Redesigning a minibinder against pyridoxamine 5'-phosphate oxidase, one design at a time

The target was a bacterial pyridoxamine 5'-phosphate oxidase, an enzyme that helps make the active form of vitamin B6. The chain shown may be only one domain of it. Everything said here about structure or binding was computed, not measured in a laboratory.

Target sequence: MLAPEIKRIINEQRCFIATVSKQGLPNIVPKGTMRILNNGELVYAEIFGGTTLQNILDNPEAIMIAAVDKETKKLVRLRGKAEVIKKGELYEKITKQVEELKKGFPKPKVAVKIKVTEVIS

The binder was a minibinder of 63 residues, and this was the first incumbent.

Starting design: MILGLDTRSPYFRTVAYEVDGDFYFAAAPKDAPFVKVDVPVDGRRTRRFELRFDGDDVSMREL

Folding the sequences together gives this model.
Amino acid sequence: MLAPEIKRIINEQRCFIATVSKQGLPNIVPKGTMRILNNGELVYAEIFGGTTLQNILDNPEAIMIAAVDKETKKLVRLRGKAEVIKKGELYEKITKQVEELKKGFPKPKVAVKIKVTEVIS
Amino acid sequence: MILGLDTRSPYFRTVAYEVDGDFYFAAAPKDAPFVKVDVPVDGRRTRRFELRFDGDDVSMREL
Repeated sequence: MLAPEIKRIINEQRCFIATVSKQGLPNIVPKGTMRILNNGELVYAEIFGGTTLQNILDNPEAIMIAAVDKETKKLVRLRGKAEVIKKGELYEKITKQVEELKKGFPKPKVAVKIKVTEVIS
Repeated sequence: MILGLDTRSPYFRTVAYEVDGDFYFAAAPKDAPFVKVDVPVDGRRTRRFELRFDGDDVSMREL
């Protein structure tokens, strides 16, 4: 169960996702659409795919989400397991949210749901 | 300034760090002795740092 302050930080601050290749090469990038889905899961739109998506497909259990609250300086780090969502209500909701940003992004390749497995302090 | 180090992951190490009041993250392979990071500052210049691992410790120096 995620504490309210952690949920606020994830929803308010730019989040980063760390993933790893088959060869053990890590990758860390910002994902601006990362949001709390429920009390134990996050979701973001994987618009372009790339290395992040490949790593998720290869190592779905090797996930960390990180953010810092600029207001309080609190560091949030969450380990997680990723699930790729290609269709259905969640995917359509995420696709609509990306469209509403009005940034000219294409339809996301997938939505990525992340089940939090550990909160790191 | 180093804010936090995670070495317990079986997959990679992560370092949270601060430069000039802004916060950043780096990820490194488990066996890498260091990682180098580029930090854009003021939109005009980039500062480079080495994050060096020594057991459960990490140090940061500007290059």

The site on the target combined strands and loops. Its middle was greasy: F16, A18, V20, P26, I28, M64, A66, V68 and L75. Around that lay positive charge, from R14, K70, K73, R77 and R79, with the acidic E61 and E118 also in reach. In the starting model, the binder's F12 sat among A18, V20, P26 and M64, while its F25 covered F16, I28, A66, V68 and L75. The binder's F23 lay against V68 and K73, and its D6 formed a salt bridge with the target's R79. Each design below was compared with the incumbent of its moment.

1. The first mutation was Y11F, in a binder loop. Y11 rested against the target's E61 and A62, and the change removed only its hydroxyl group. Seemingly, the Y11F variant's affinity for the target was lower than the incumbent's, so the starting design stayed. The model gave F11 no dependable position. Perhaps the polar hydroxyl suited a spot beside the charged E61 better than a bare ring did.

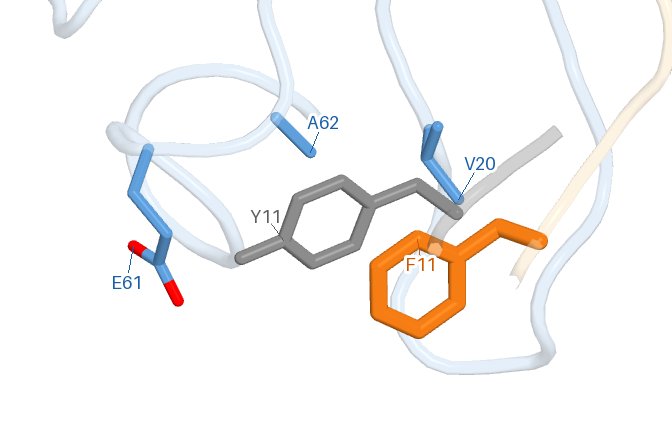
Close-up of Y11F, with the old side chain in gray, the new one in orange, and the target's V20, E61 and A62 in blue. Only one of the repeated predictions is pictured each time, with dashes for its possible hydrogen bonds; the discussion ignores those that don't recur across predictions.

2. Next came P29A, in another binder loop. P29 lay against the target's P26. With P29A, affinity for the target was predicted to increase, and by a large margin, so A29 was carried forward. The new alanine made only light contact with G24 and P26, so added contact does not explain the gain. One possible reason is that alanine lacks proline's rigid ring, which may have let the loop settle more easily.

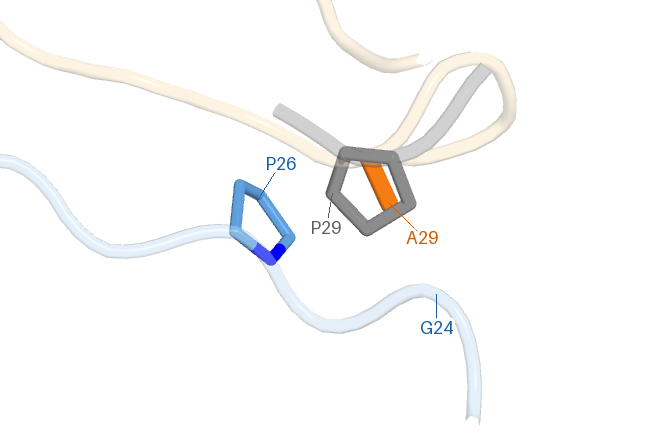
Close-up of P29A beside the target's G24 and P26.

3. The neighboring mutation was A28F, at the end of a binder strand. A28 made slight contact with the target's P26. The log entry for A28F read: binder likely tighter than the incumbent. F28 was carried forward alongside A29. The new ring still met P26 only lightly, while the backbone of the binder's L5 gained a hydrogen bond to R77. The contacts at position 28 itself do not account for the improvement.

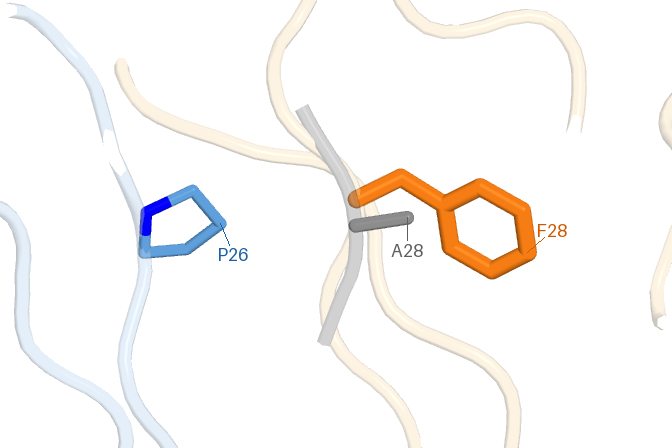
Close-up of A28F beside the target's P26.

4. The same position was then changed by F28Q. F28 had only that light contact with the target's P26, and glutamine put a polar, uncharged side chain in its place. Seemingly, the F28Q variant's predicted affinity for the target was lower than that of the incumbent, which kept F28. Q28 touched P26 as lightly as before, but the hydrogen bond from L5's backbone to R77 was gone. A polar amide may simply have been a poorer neighbor for the greasy P26.

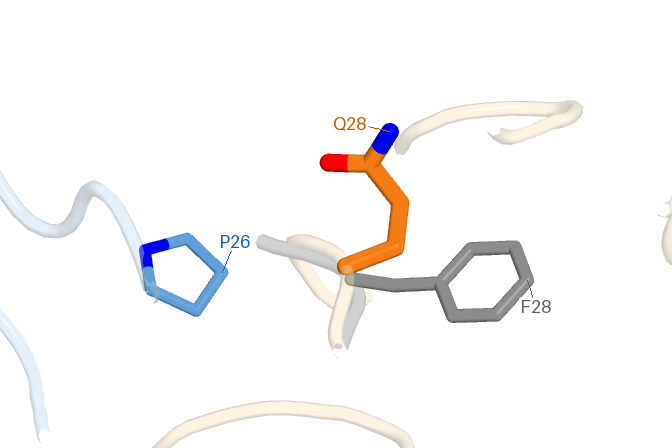
Close-up of F28Q beside the target's P26.

5. F28Y kept the aromatic ring and added a hydroxyl. Again, the residue being replaced had only slight contact with the target's P26. In the event of F28Y, affinity for the target was expected to decrease, and F28 was retained. Y28 remained lightly placed against P26. Elsewhere, the model lost the salt bridge between the binder's R8 and the target's E118, along with Y11's contact with V20 and A27's with P26. Those losses fit the poorer prediction, though why one hydroxyl should bring them about is unclear.

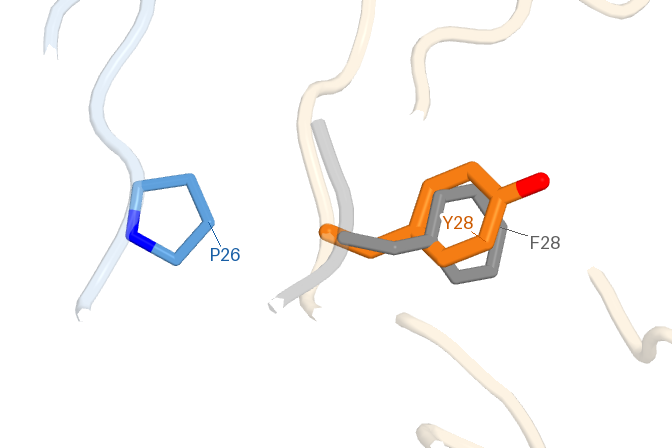
Close-up of F28Y beside the target's P26.

6. F12S changed a loop residue near the middle of the interface. F12 was in contact with the target's A18, T19, V20, P26 and M64, and serine is both much smaller and polar. The log for F12S read: binder likely much looser than the incumbent. F12 stayed. S12 had no position the model could support with confidence. The likely reason is that serine was too small and too polar to replace a large ring in a mostly greasy pocket.

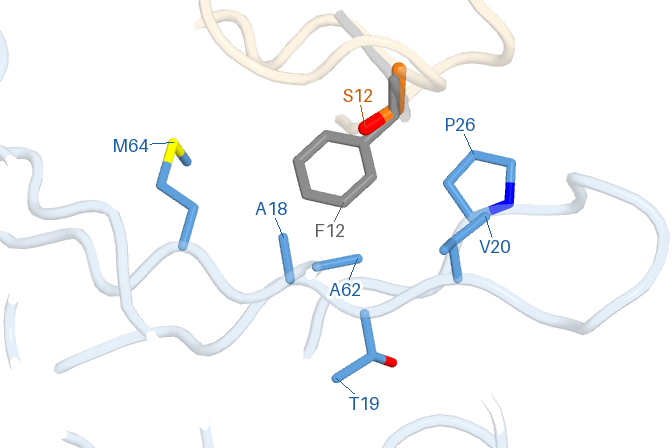
Close-up of F12S, laid onto the earlier design's pose, with the target's A18, T19, V20, P26, A62 and M64.

7. F25V moved to a central strand of the binder. F25 reached the target's F16, I28, A66, A67, V68 and L75. Seemingly, the F25V variant's affinity for the target was lower than the incumbent's, and F25 stayed. V25 kept F16 and I28 but gave up the other four. Valine is greasy but small, so it probably left part of this surface uncovered.

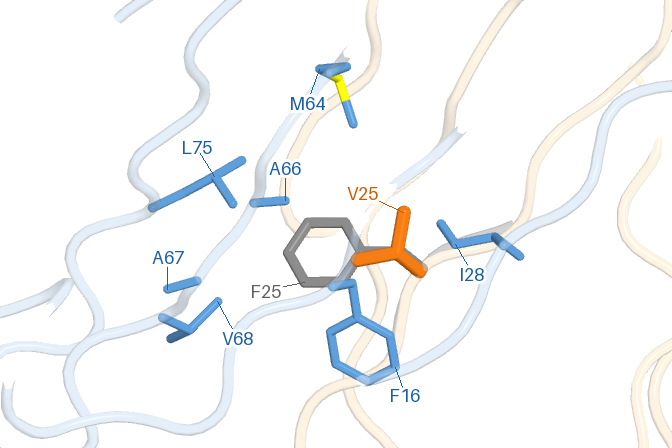
Close-up of F25V with the target's F16, I28, M64, A66, A67, V68 and L75.

8. F25I tried a somewhat larger branched side chain at the same place, against the same six target residues. With F25I, affinity for the target was predicted to fall sharply, and the incumbent was unchanged. I25 held on to I28 and A66 only, and the binder's F23 lost its contact with K70. Lost coverage is again the likely reason, although the contacts do not say why isoleucine fared worse than the smaller valine.

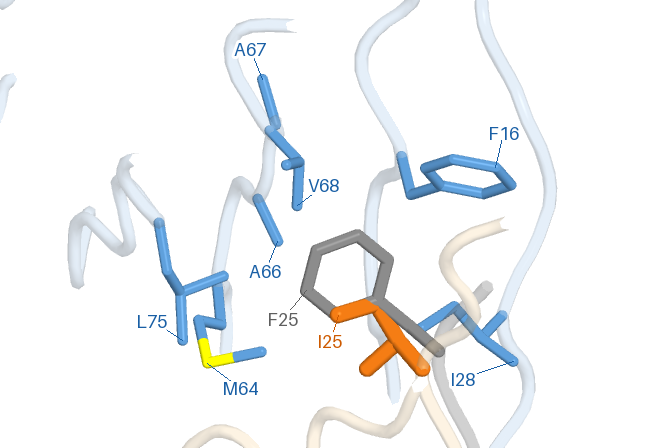
Close-up of F25I with the target's F16, I28, M64, A66, A67, V68 and L75.

9. Three mutations then came together, T14N + Y24F + F28K. T14 sat against the target's M64, Y24 lay lightly near R14, and F28 lightly near P26. The log for T14N + Y24F + F28K read: binder likely far looser than the incumbent. None of the three was kept. The model placed none of the new side chains dependably. The lysine did add positive charge to a site already rich in it, which may have hurt, but the design cannot show which mutation did the damage.

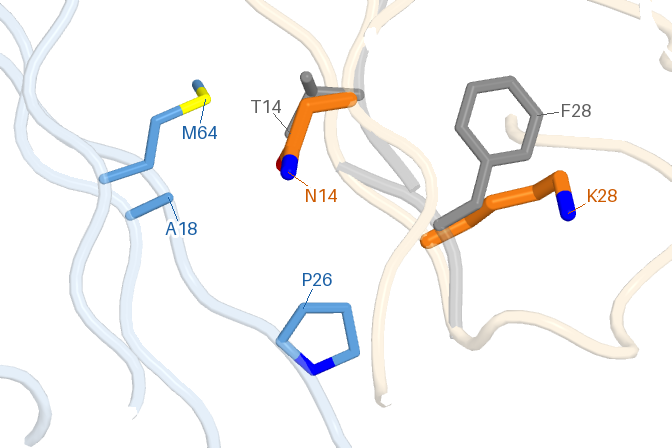
Close-up of T14N and F28K, laid onto the earlier design's pose, with the target's A18, P26 and M64.

10. F25M put a long, flexible, greasy side chain where F25 had covered the target's F16, I28, A66, A67, V68 and L75. Seemingly, the F25M variant's predicted affinity for the target was lower than the incumbent's, so the phenylalanine stayed. M25 met F16, I28 and A66 but not A67, V68 or L75. The binder's D6 picked up a contact with M64, which evidently did not make up the difference. A flexible chain was probably a weaker substitute for a broad, flat ring.

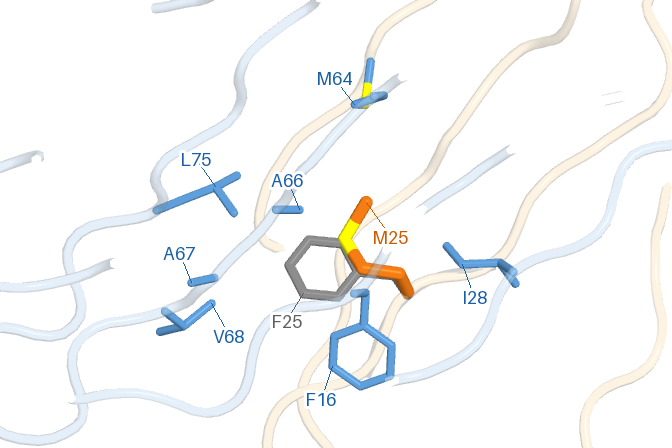
Close-up of F25M with the target's F16, I28, M64, A66, A67, V68 and L75.

11. F25P placed a proline within the strand, again replacing the ring that covered those six target residues. In the event of F25P, affinity for the target was expected to decrease by a large margin, and the incumbent held. P25 touched only F16 and I28. The binder's D6 lost I120, and its F23 lost K70. Besides being smaller, proline has no backbone N–H to offer and tends to disturb strands, a likely reason for the heavy penalty.

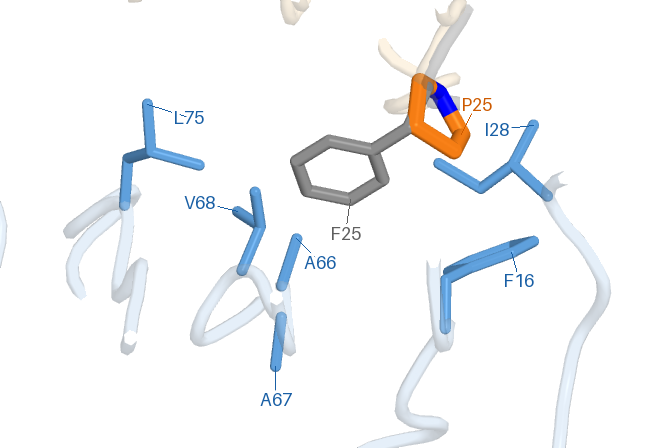
Close-up of F25P with the target's F16, I28, A66, A67, V68 and L75.

12. Another joint change was L5T + R8K + F12Y. L5 made a hydrogen bond to the target's R77 through its backbone. R8 paired with E118 but also sat near R79, which has the same charge. F12 filled its pocket of A18, T19, V20, P26 and M64. The log for L5T + R8K + F12Y read: binder likely tighter than the incumbent. All three were carried forward. T5 kept its backbone bond, K8 lay lightly near R79 without the E118 pairing, and D6 lost I120. Y12 kept F12's contacts, added A62, and its side chain hydrogen-bonded to the backbone of A18, A62 and M64. Those new bonds are a plausible source of the gain, but the three mutations were never separated.

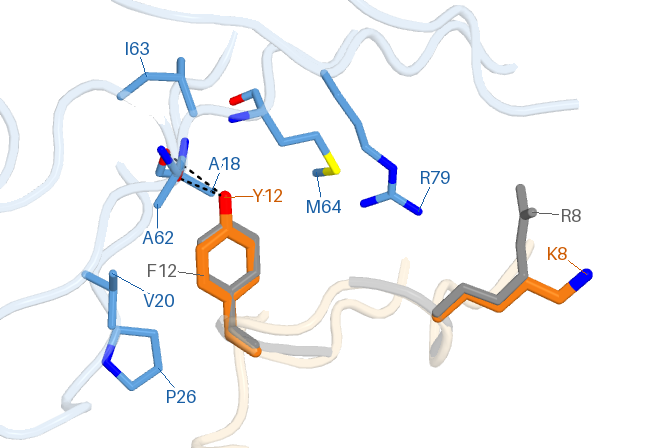
Close-up of F12Y and R8K with the target's A18, V20, P26, A62, I63, M64 and R79.

13. D6L replaced an acid on the binder's first strand. D6 formed the salt bridge with the target's R79. Seemingly, the D6L variant's affinity for the target was far lower than the incumbent's, so D6 remained. L6 made only light contact with R77. The neighboring T7 gained M64 and R77, and K8's backbone gained a hydrogen bond to R79, yet the prediction still dropped. The likely reason is that a greasy side chain cannot answer the arginine's positive charge.

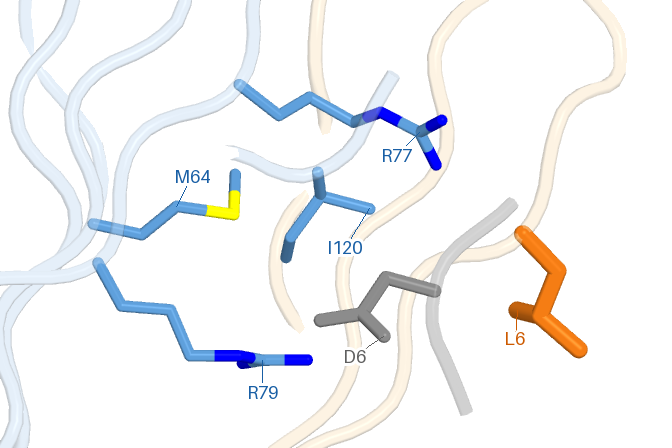
Close-up of D6L with the target's M64, R77, R79 and I120.

14. F28A returned position 28 to its original alanine, now in the newer background. F28 still had no more than slight contact with the target's P26. With F28A, affinity for the target was predicted to stay about where it was, and the incumbent kept F28. A28 touched P26 just as lightly. With so little contact either way, the large ring was probably contributing little here.

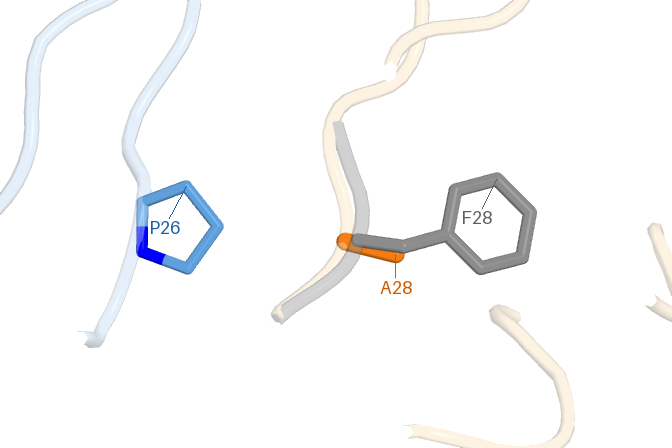
Close-up of F28A beside the target's P26.

15. L3F + F23Y + F25I changed three greasy positions at once. L3 lay lightly near the target's V68 and L75. F23 touched V68, K70 and K73, and its backbone hydrogen-bonded to R14. F25 covered its usual six residues. The log for L3F + F23Y + F25I read: binder likely much looser than the incumbent. None was adopted. F3 added a light touch on K73. Y23 gained a hydrogen bond to K73 but lost K70 and the backbone bond to R14, and I25 kept only F16, I28 and A66. F25I alone had already fared badly in an earlier background, so it probably contributed; the other two cannot be judged from this design.

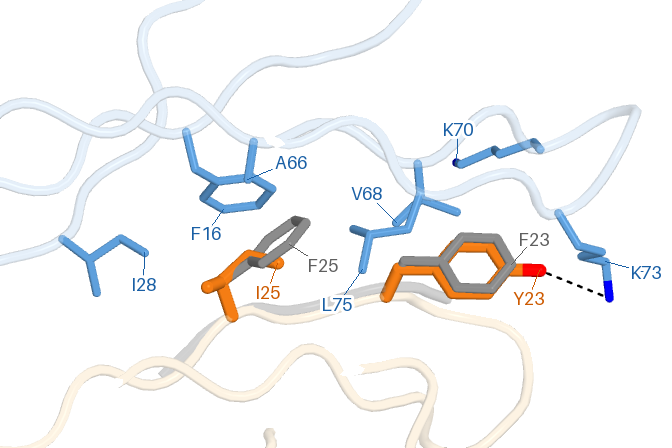
Close-up of F25I and F23Y with the target's F16, I28, A66, V68, K70, K73 and L75.

16. D6E lengthened the acid that formed the salt bridge with the target's R79, keeping its negative charge. Seemingly, the D6E variant's affinity for the target was about the same as the incumbent's, and D6 was retained. E6 kept the salt bridge and also reached I120. The binder's L3 gained V68, while Y12 lost A62. Preserving the charge is the likely reason so little changed.

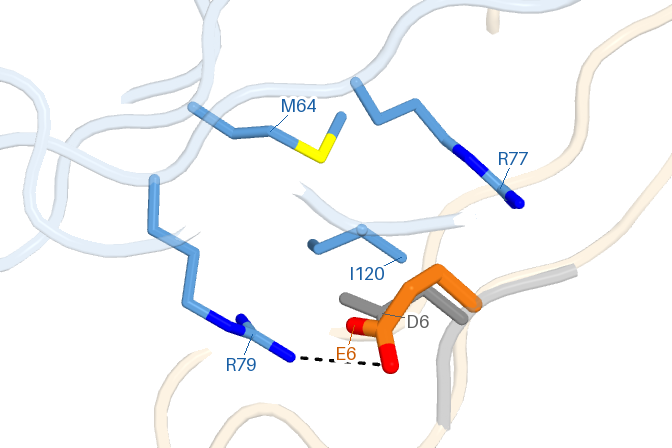
Close-up of D6E with the target's M64, R77, R79 and I120.

17. D6A + E18Q + F28Y again combined three mutations. D6 held its salt bridge with the target's R79, E18 sat lightly near K73, and F28 lightly near P26. In the event of D6A + E18Q + F28Y, affinity for the target was expected to drop by a wide margin, and the incumbent stood. The model settled none of the three new side chains. Alanine cannot form the salt bridge, which may explain much of the loss, but the shares of the other two are unknown.

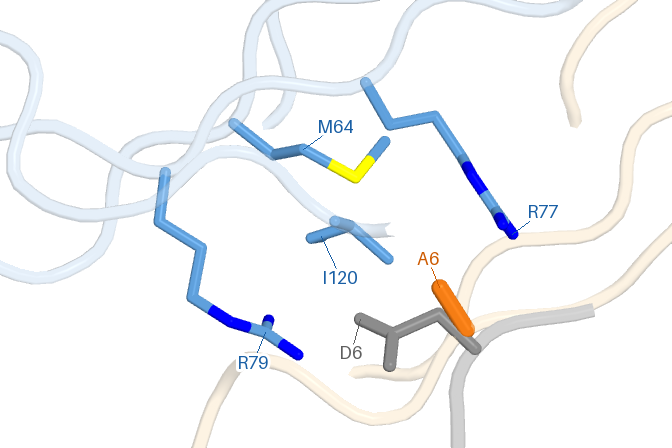
Close-up of D6A, laid onto the earlier design's pose, with the target's M64, R77, R79 and I120.

That left the incumbent from L5T + R8K + F12Y as the best design overall. It carried those three mutations together with A28F and P29A, and was predicted to bind far more tightly than the starting design.

Final design: MILGTDTKSPYYRTVAYEVDGDFYFAAFAKDAPFVKVDVPVDGRRTRRFELRFDGDDVSMREL

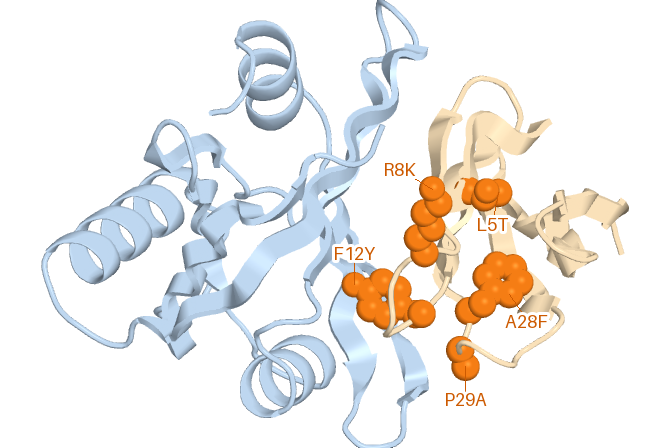
The whole final complex, with the target in pale blue, the binder in pale orange, and the side chains that differ from the start as orange spheres.

So what did this target want from a binder? The predictions favored a broad aromatic ring at position 25, over the greasy patch from F16 and I28 to V68 and L75. Valine, isoleucine, methionine and proline all covered less of it and all ranked lower. Position 12 also called for a large ring. Serine did badly there, and tyrosine appeared in an improved design, where it could hydrogen-bond to the target's backbone, though its own share of that predicted gain is unproven.

At position 6, the predictions favored a negative charge facing R79. Aspartate and glutamate came out level, leucine was heavily penalized, and alanine went down in a mixed design. Position 11 favored tyrosine over phenylalanine.

The edge near P26 was less clear-cut. Alanine was strongly preferred to proline at position 29. At position 28, phenylalanine first beat alanine and later only matched it, so its value seemed to depend on the rest of the binder; glutamine and tyrosine were both predicted to be worse than phenylalanine when tested alone.

What to avoid, on these predictions, is shrinking the central rings, putting proline in the strand at position 25, or removing the acid that faces R79. T14N, Y24F, F28K, L3F, F23Y and E18Q were seen only in combinations that ranked lower, so they remain open questions, as does whether any of these designs would bind in the laboratory.